# Fitting a nanobody to a HigA family antidote protein

How can a binder cover a patch of oily side chains while satisfying the charges and backbone groups around it? That is the problem at this site on the HigA family addiction module antidote protein from unclassified Candidatus Rokubacteria, where helices and short loops place leucine, phenylalanine and proline beside glutamate, arginine and lysine.

Target sequence: MKPRHPIHPGEILLEEFLRPAGLHQRQLAAKLGWTAAKLNELVKGKRGVTADSALDLAKALGTSPELWMNLQMMWDLRRAEIRRKAS

Starting nanobody: QVQLQESGGGLVEAGGSLRLSCLGSGLISSLRSVGWFRQAPGKEREFVASIKSRDGRTNYADSVKGRFTISRDNAKNTVYLQMSSLKPEDTAVYYCAGLDRNITFVWGQGTQVTVSS

Backbone model:
């Protein structure tokens, strides 16, 4: 069962890393050297992942930076497709 | 600095069971949380299950609820994933992961699980 559209990278971060590990946003933000606001905006889908942010996340979470960039690319592409259909 | 090593993967028929083990080089109880992720070919790594060290609370992905059980045996320094009612879509490399007290995720090398139809 594949989702009909991609999931925002912030949702993956929250639901697959933060919640299962019991890791609070403030703790991860401090580790990343980010403000709490920056991390919260990402988790809420109000901020995208840049290449620099992907590198930071990869280092802290032990993932590839491409994981985060691919999620962002799929999100951006799907949003554009939806926008073009709605106009 | 705890290192994690998975074992117990293999080939199993659909409907069958397997138990995966995750052994730590240091005390697994020193990790805040230990869990399992999996990655199927051509897909991104996804969460499967976790267990918290402090209270033993477990969490499961919806796709495995009711079929998989995570548990911890501190005397053996091991976290287990009991997999039952296996389906071909459960085929993946399964990774043990832990969150240490320095907010760093540590990962094992992975063990292949293949479910034949």
């Amino acid at each position: 069962m594949k989702p009909r559209h991609p999931i925002h990278p912030g949702e993956i971060l929250l639901e697959e890393f933060l919640r299962p590990a019991g890791l609070h946003q403030r703790q991860l933000a401090a580790k990343l050297g980010w403000t709490a606001a920056k991390l919260n905006e990402l988790v809420k889908g109000k901020r995208g992942v840049t290449a620099d942010s992907a590198l930071d996340l990869a280092k802290a979470l032990g993932t590839s930076p491409e994981l985060w960039m691919n999620l962002q690319m799929m999100w951006d592409l799907r949003r554009a497709e939806i926008r073009r259909k709605a106009s | 600095q705890v290192q994690l090593q998975e074992s117990g993967g293999g080939l199993v028929e659909a409907g069958g069971s397997l138990r995966l083990s995750c052994l730590g080089s240091g005390l697994i109880s020193s990790l805040r949380s230990v869990g399992w992720f999996r990655q199927a070919p051509g897909k991104e790594r996804e969460f499967v299950a976790s267990i918290k060290s402090r209270d033993g609370r477990t969490n499961y992905a919806d796709s495995v609820k009711g079929r998989f059980t995570i548990s911890r045996d501190n005397a053996k320094n091991t976290v287990y994933l009991q997999m039952s009612s296996l389906k071909p879509e459960d085929t993946a490399v399964y990774y043990c992961a832990g969150l240490d007290r320095n907010i760093t995720f540590v990962w094992g090398q992975g063990t292949q699980v293949t479910v034949s139809s």

All structures and outcomes here are a prediction model's expectations, and real binding may differ. Residues are numbered sequentially along each chain, without an antibody numbering scheme.

At the start, the binder's CDR3 loop lays L99, I103 and F105 around target L23, while binder N102 and T104 hydrogen-bond to target K31. From CDR1, S33 rests on target A21, and from CDR2, S50 hydrogen-bonds to the backbone of target P20. The binder's framework adds F37, F47 and W107, which between them reach target E16, F17, P20, L61 and G62. Each variant is made from, and compared with, the best design so far.

1. Is K52H tolerated without loss of affinity? No, affinity is predicted to fall. K52, in the binder's CDR2, only grazes the target from R19 to G22. Histidine replaces a flexible, charged chain with a shorter polar ring, and the variant cannot be placed reliably on the target. The faint original contacts do not explain the loss.

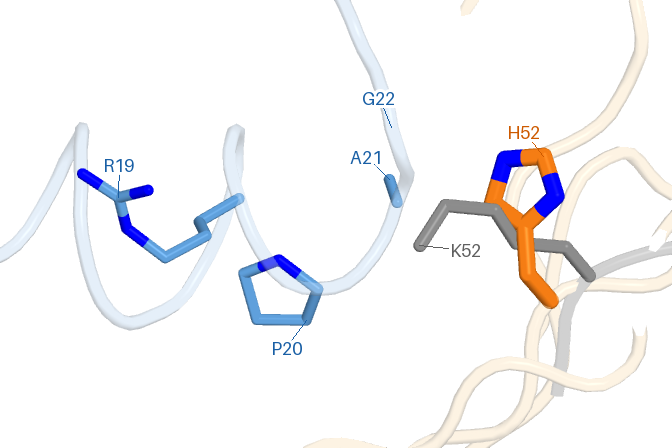
K52H beside target R19, P20, A21 and G22, with the old side chain in gray, the new one in orange and target residues in blue. Dashes in these pictures mark polar contacts in a single prediction; the text counts only contacts that most of the models share.

2. Is binding impaired by S33I? Yes, the model expects it to be. The small CDR1 serine lies against target A21, whereas the isoleucine variant has no dependable bound arrangement. Isoleucine adds bulk and removes a hydroxyl, either of which could be costly so near the target backbone.

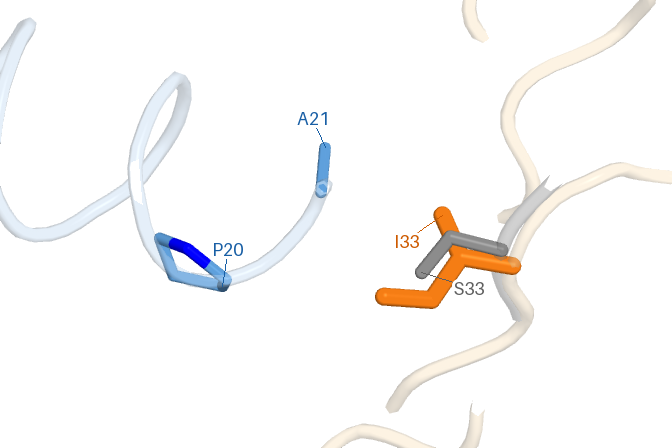
S33I with target P20 and A21.

3. Should I103M go into an affinity-maturation round? No, it seems to undermine the predicted binding. In CDR3, I103 leans on target L23 and K31. Methionine is also hydrophobic, but its contacts are uncertain. Its unbranched, more flexible chain may fit this spot less snugly.

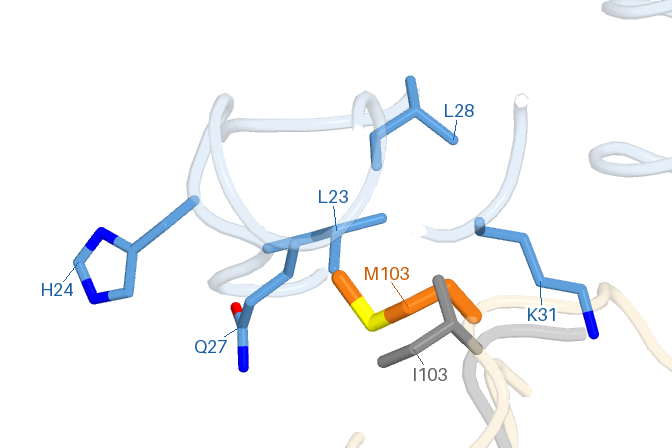
I103M laid onto the earlier design's pose, near target L23, Q27 and K31.

4. Does R32L make the binder stickier to the target? No, it is modelled as less sticky. R32 in CDR1 just brushes target G22, L23 and Q27, and with leucine the model settles on no clear complex. A long, positively charged side chain may suit this edge of the interface even when it makes little contact.

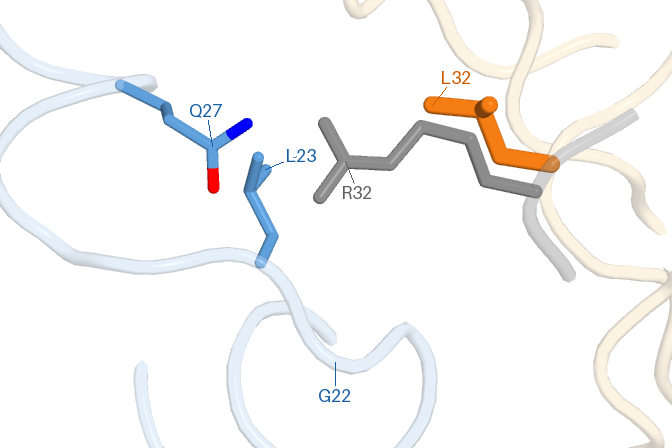
R32L with target G22, L23 and Q27.

5. Is S33T worth synthesizing if the goal is tighter binding? Probably not, since predicted binding looks unchanged. Threonine keeps this CDR1 position against target A21 and adds a hydrogen bond to its backbone, while binder E44 gains one to target N70. A small hydroxyl side chain appears acceptable where isoleucine is not, but the extra bonds bring no clear benefit, so serine stays.

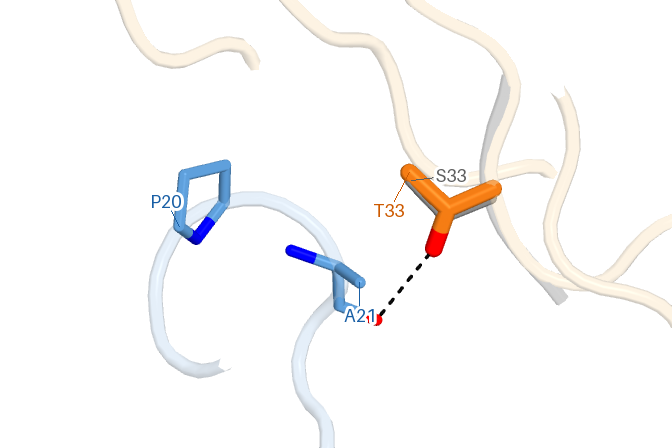
S33T with target P20 and A21.

6. What does R32Y do to complex formation? It is predicted to disfavor it. The binder's arginine skims target G22, L23 and Q27, and no trustworthy placement emerges for tyrosine. Like leucine, tyrosine removes the charge and flexibility of this CDR1 residue, which may be their shared drawback.

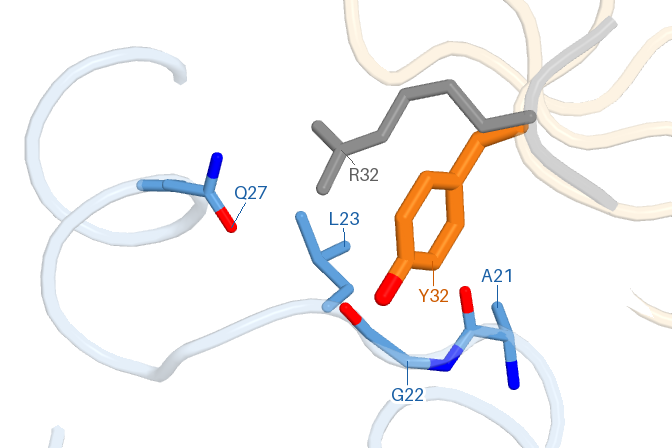
R32Y laid onto the earlier design's pose, near target A21, G22, L23 and Q27.

7. Can the binder take F105R without losing affinity? No, a loss is expected. F105 in CDR3 sits among target F17, A21, L23 and L61, the hydrophobic heart of the site. The variant's position is unresolved, but arginine would bring a charge among side chains that cannot compensate for stripping away its water.

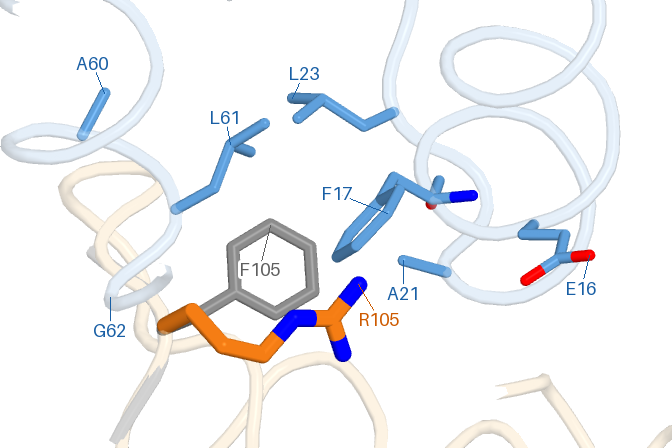
F105R laid onto the earlier design's pose, among target F17, A21, L23 and L61.

8. Does T104F impair binding? Yes, computed binding weakens. T104 in CDR3 hydrogen-bonds to target K31, and phenylalanine offers a much larger side chain with no polar group. Losing that partner for the lysine is a plausible cause, though the new complex is too uncertain to confirm it.

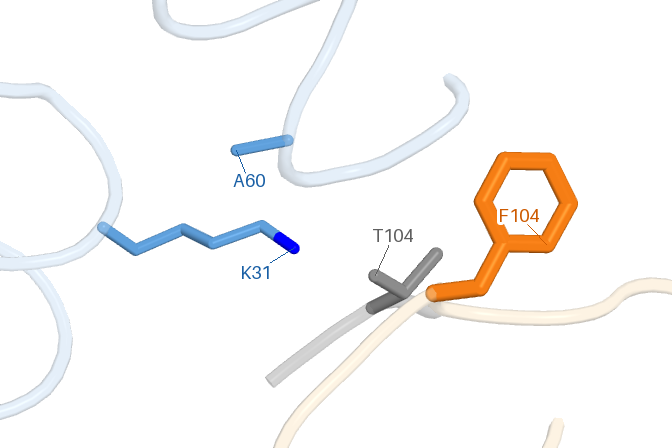
T104F laid onto the earlier design's pose, near target K31 and A60.

9. Does I103E belong in an affinity-maturation round? No, it is predicted to weaken binding. Binder I103 touches both L23 and K31 of the target, so glutamate could in principle pair with the lysine, but no reliable structure supports that. Together with the methionine result, this suggests that isoleucine's branched, nonpolar shape matters.

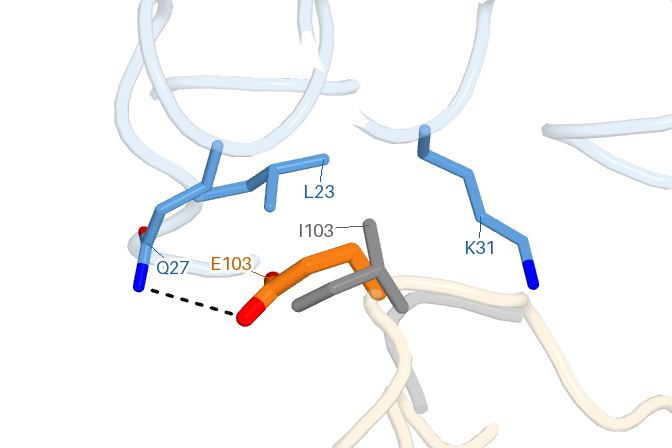
I103E with target L23, Q27 and K31.

10. Does N59F make the nanobody stickier? Yes, in the prediction it does. N59 in CDR2 hardly reaches target R19 and P20, while phenylalanine rests against both. An aromatic face pairs well with a proline ring and the long arm of arginine, which probably explains the gain. N59F is carried forward.

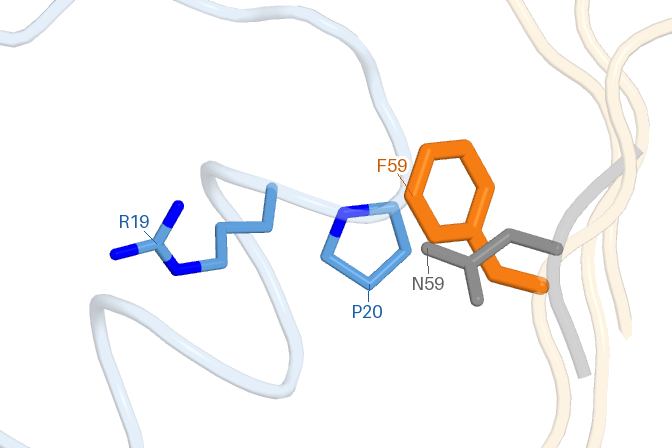
N59F with target R19 and P20.

11. Is F59V worth making for tighter binding? No, it is expected to bind far worse. Valine removes the binder's new ring from target R19 and P20, and the model no longer finds a convincing complex. This short side chain probably cannot span the same distance.

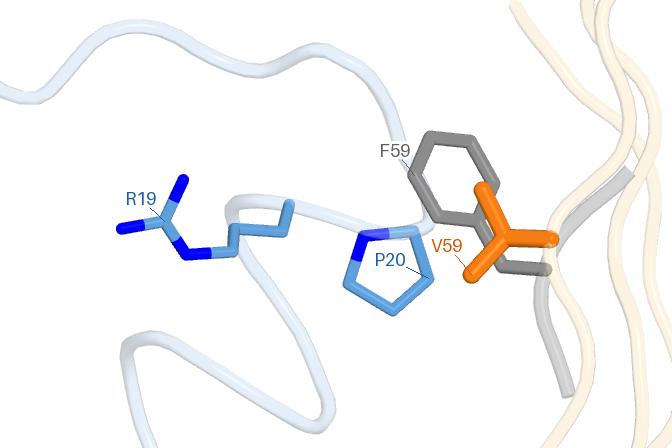
F59V with target R19 and P20.

12. How does F59L affect complex formation? It is predicted to disfavor it strongly. Leucine reaches farther than valine, yet the ring's contact with target R19 and P20 again gives way to an uncertain placement. Hydrophobicity alone seems insufficient at binder position 59, where the size and flatness of phenylalanine may be what counts.

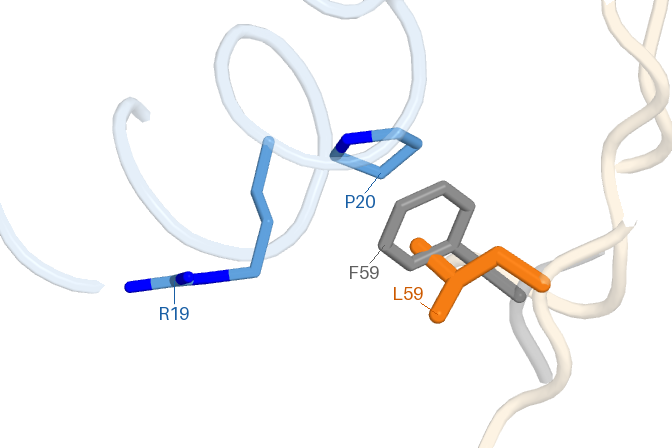
F59L with target R19 and P20.

13. Is L99V tolerated without loss of affinity? Yes, and predicted affinity even improves. The smaller CDR3 side chain still meets target A21 and L23. Elsewhere, binder S33 loses a hydrogen bond to the target P20 backbone that is present in the N59F design, and binder I103 loses contact with target K31. These contacts do not explain the gain, although valine may let the loop settle more easily. The best design so far becomes N59F+L99V.

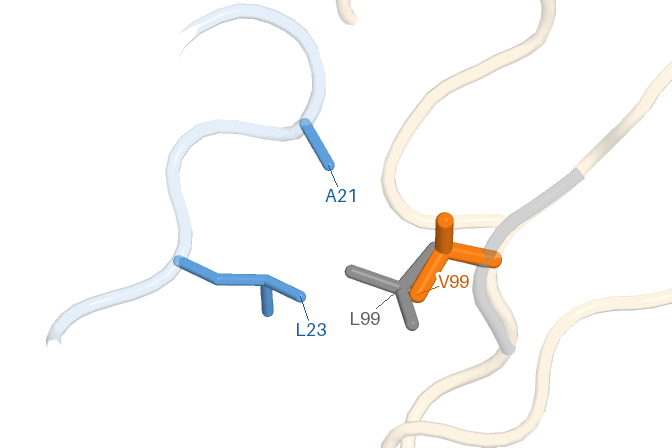
L99V with target A21 and L23.

14. Is binding impaired by R32K? No, it is preserved in the model. In the best design so far, binder R32 hydrogen-bonds to the backbone of target G22 and lies against L23. Lysine makes only glancing contact with those residues and Q27, while binder S33 regains its bond to target P20. Unlike leucine and tyrosine, tried on the starting design, lysine keeps a flexible positive side chain, which may be enough. With no clear gain, arginine stays.

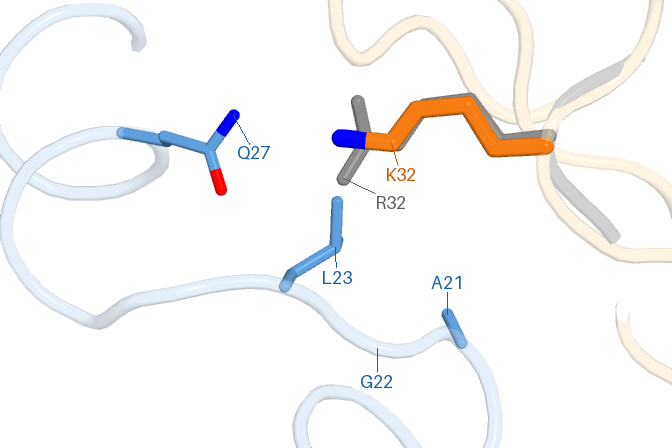
R32K with target A21, G22, L23 and Q27.

15. Should F105L go into affinity maturation? No, it seems to undermine modelled binding severely. The CDR3 ring now bridges target F17, L23 and L61, and the leucine variant has no well-defined position on the target. Since both leucine and arginine fare worse, this patch probably calls for a broad ring as well as nonpolar character.

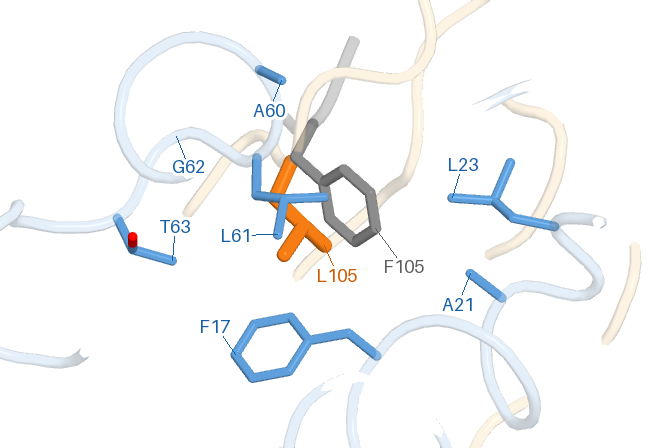
F105L among target F17, A21, L23 and L61.

16. Does S50D make the binder stickier? No, it is predicted to be far less sticky. S50 in CDR2 touches target P20 and hydrogen-bonds to its backbone, whereas aspartate keeps the contact but loses the bond. A serine hydroxyl can donate a hydrogen to a carbonyl oxygen. Charged aspartate cannot, and it probably also pays a penalty for being partly buried.

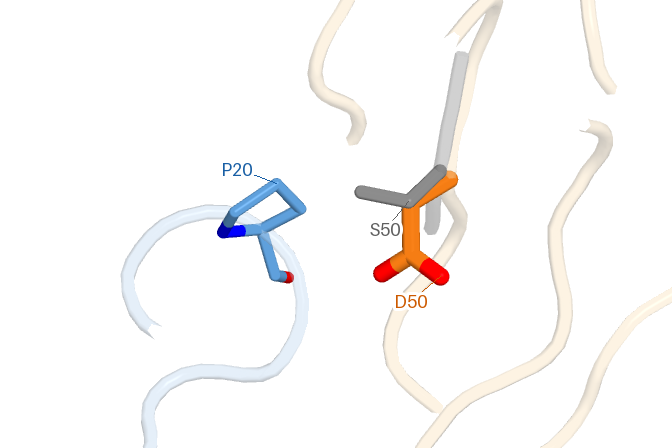
S50D with target P20.

17. Is K52I worth synthesizing for tighter binding? Likely yes, as predicted binding improves. The CDR2 lysine scarcely meets target P20 and G22, while isoleucine settles against A21, and binder I103 recovers its contact with target K31. A branched aliphatic group may suit the alanine methyl better than lysine or histidine does, though histidine was tried on a different background. K52I is kept.

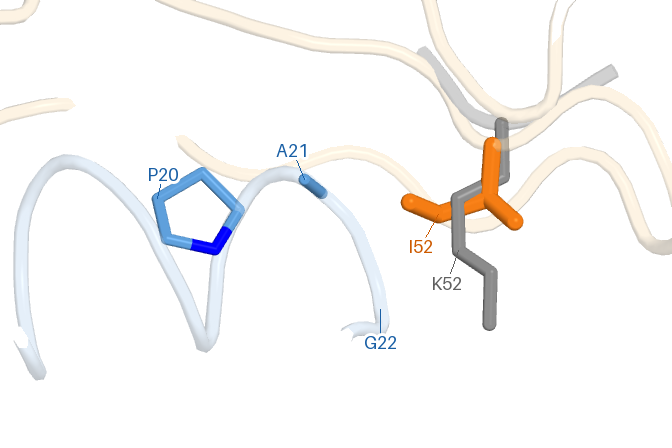
K52I with target P20, A21 and G22.

The best design overall is K52I+N59F+V99, that is, the starting nanobody with K52I+N59F+L99V. It is predicted to bind far better than the start, and its interface is modelled with confidence.

Final sequence: QVQLQESGGGLVEAGGSLRLSCLGSGLISSLRSVGWFRQAPGKEREFVASIISRDGRTFYADSVKGRFTISRDNAKNTVYLQMSSLKPEDTAVYYCAGVDRNITFVWGQGTQVTVSS

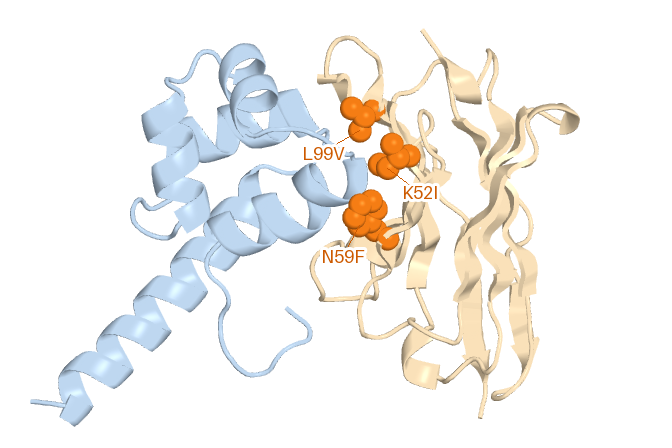
The whole final complex, with the target in pale blue, the binder in pale orange and the side chains changed by K52I+N59F+L99V as orange spheres.

What does this target want from a binder? The predictions favor a closely fitted hydrophobic center, with binder F105 across target F17, L23 and L61, and binder I103 against target L23 and K31. Next to it, they favor an aromatic ring at binder position 59 over target R19 and P20, and branched aliphatic side chains, I52 and V99, against target A21.

Around that center, the predictions favor small hydroxyl side chains on the binder: serine at 50 for the target P20 backbone, threonine at 104 for target K31, and serine or threonine at 33 beside target A21. Binder position 32 does best with arginine or lysine. Binder F37, E44, F47, N102 and W107 also contact the target in the final model, but no variant tests them.

The changes to avoid, on these predictions, are a charge at binder position 50, 103 or 105, a smaller aliphatic residue in place of the ring at 59 or 105, and a bulky hydrophobe at 32, 33 or 104. Methionine at 103 and histidine at 52 are also disfavored. Nonpolar surface appears to help only where its shape matches the target.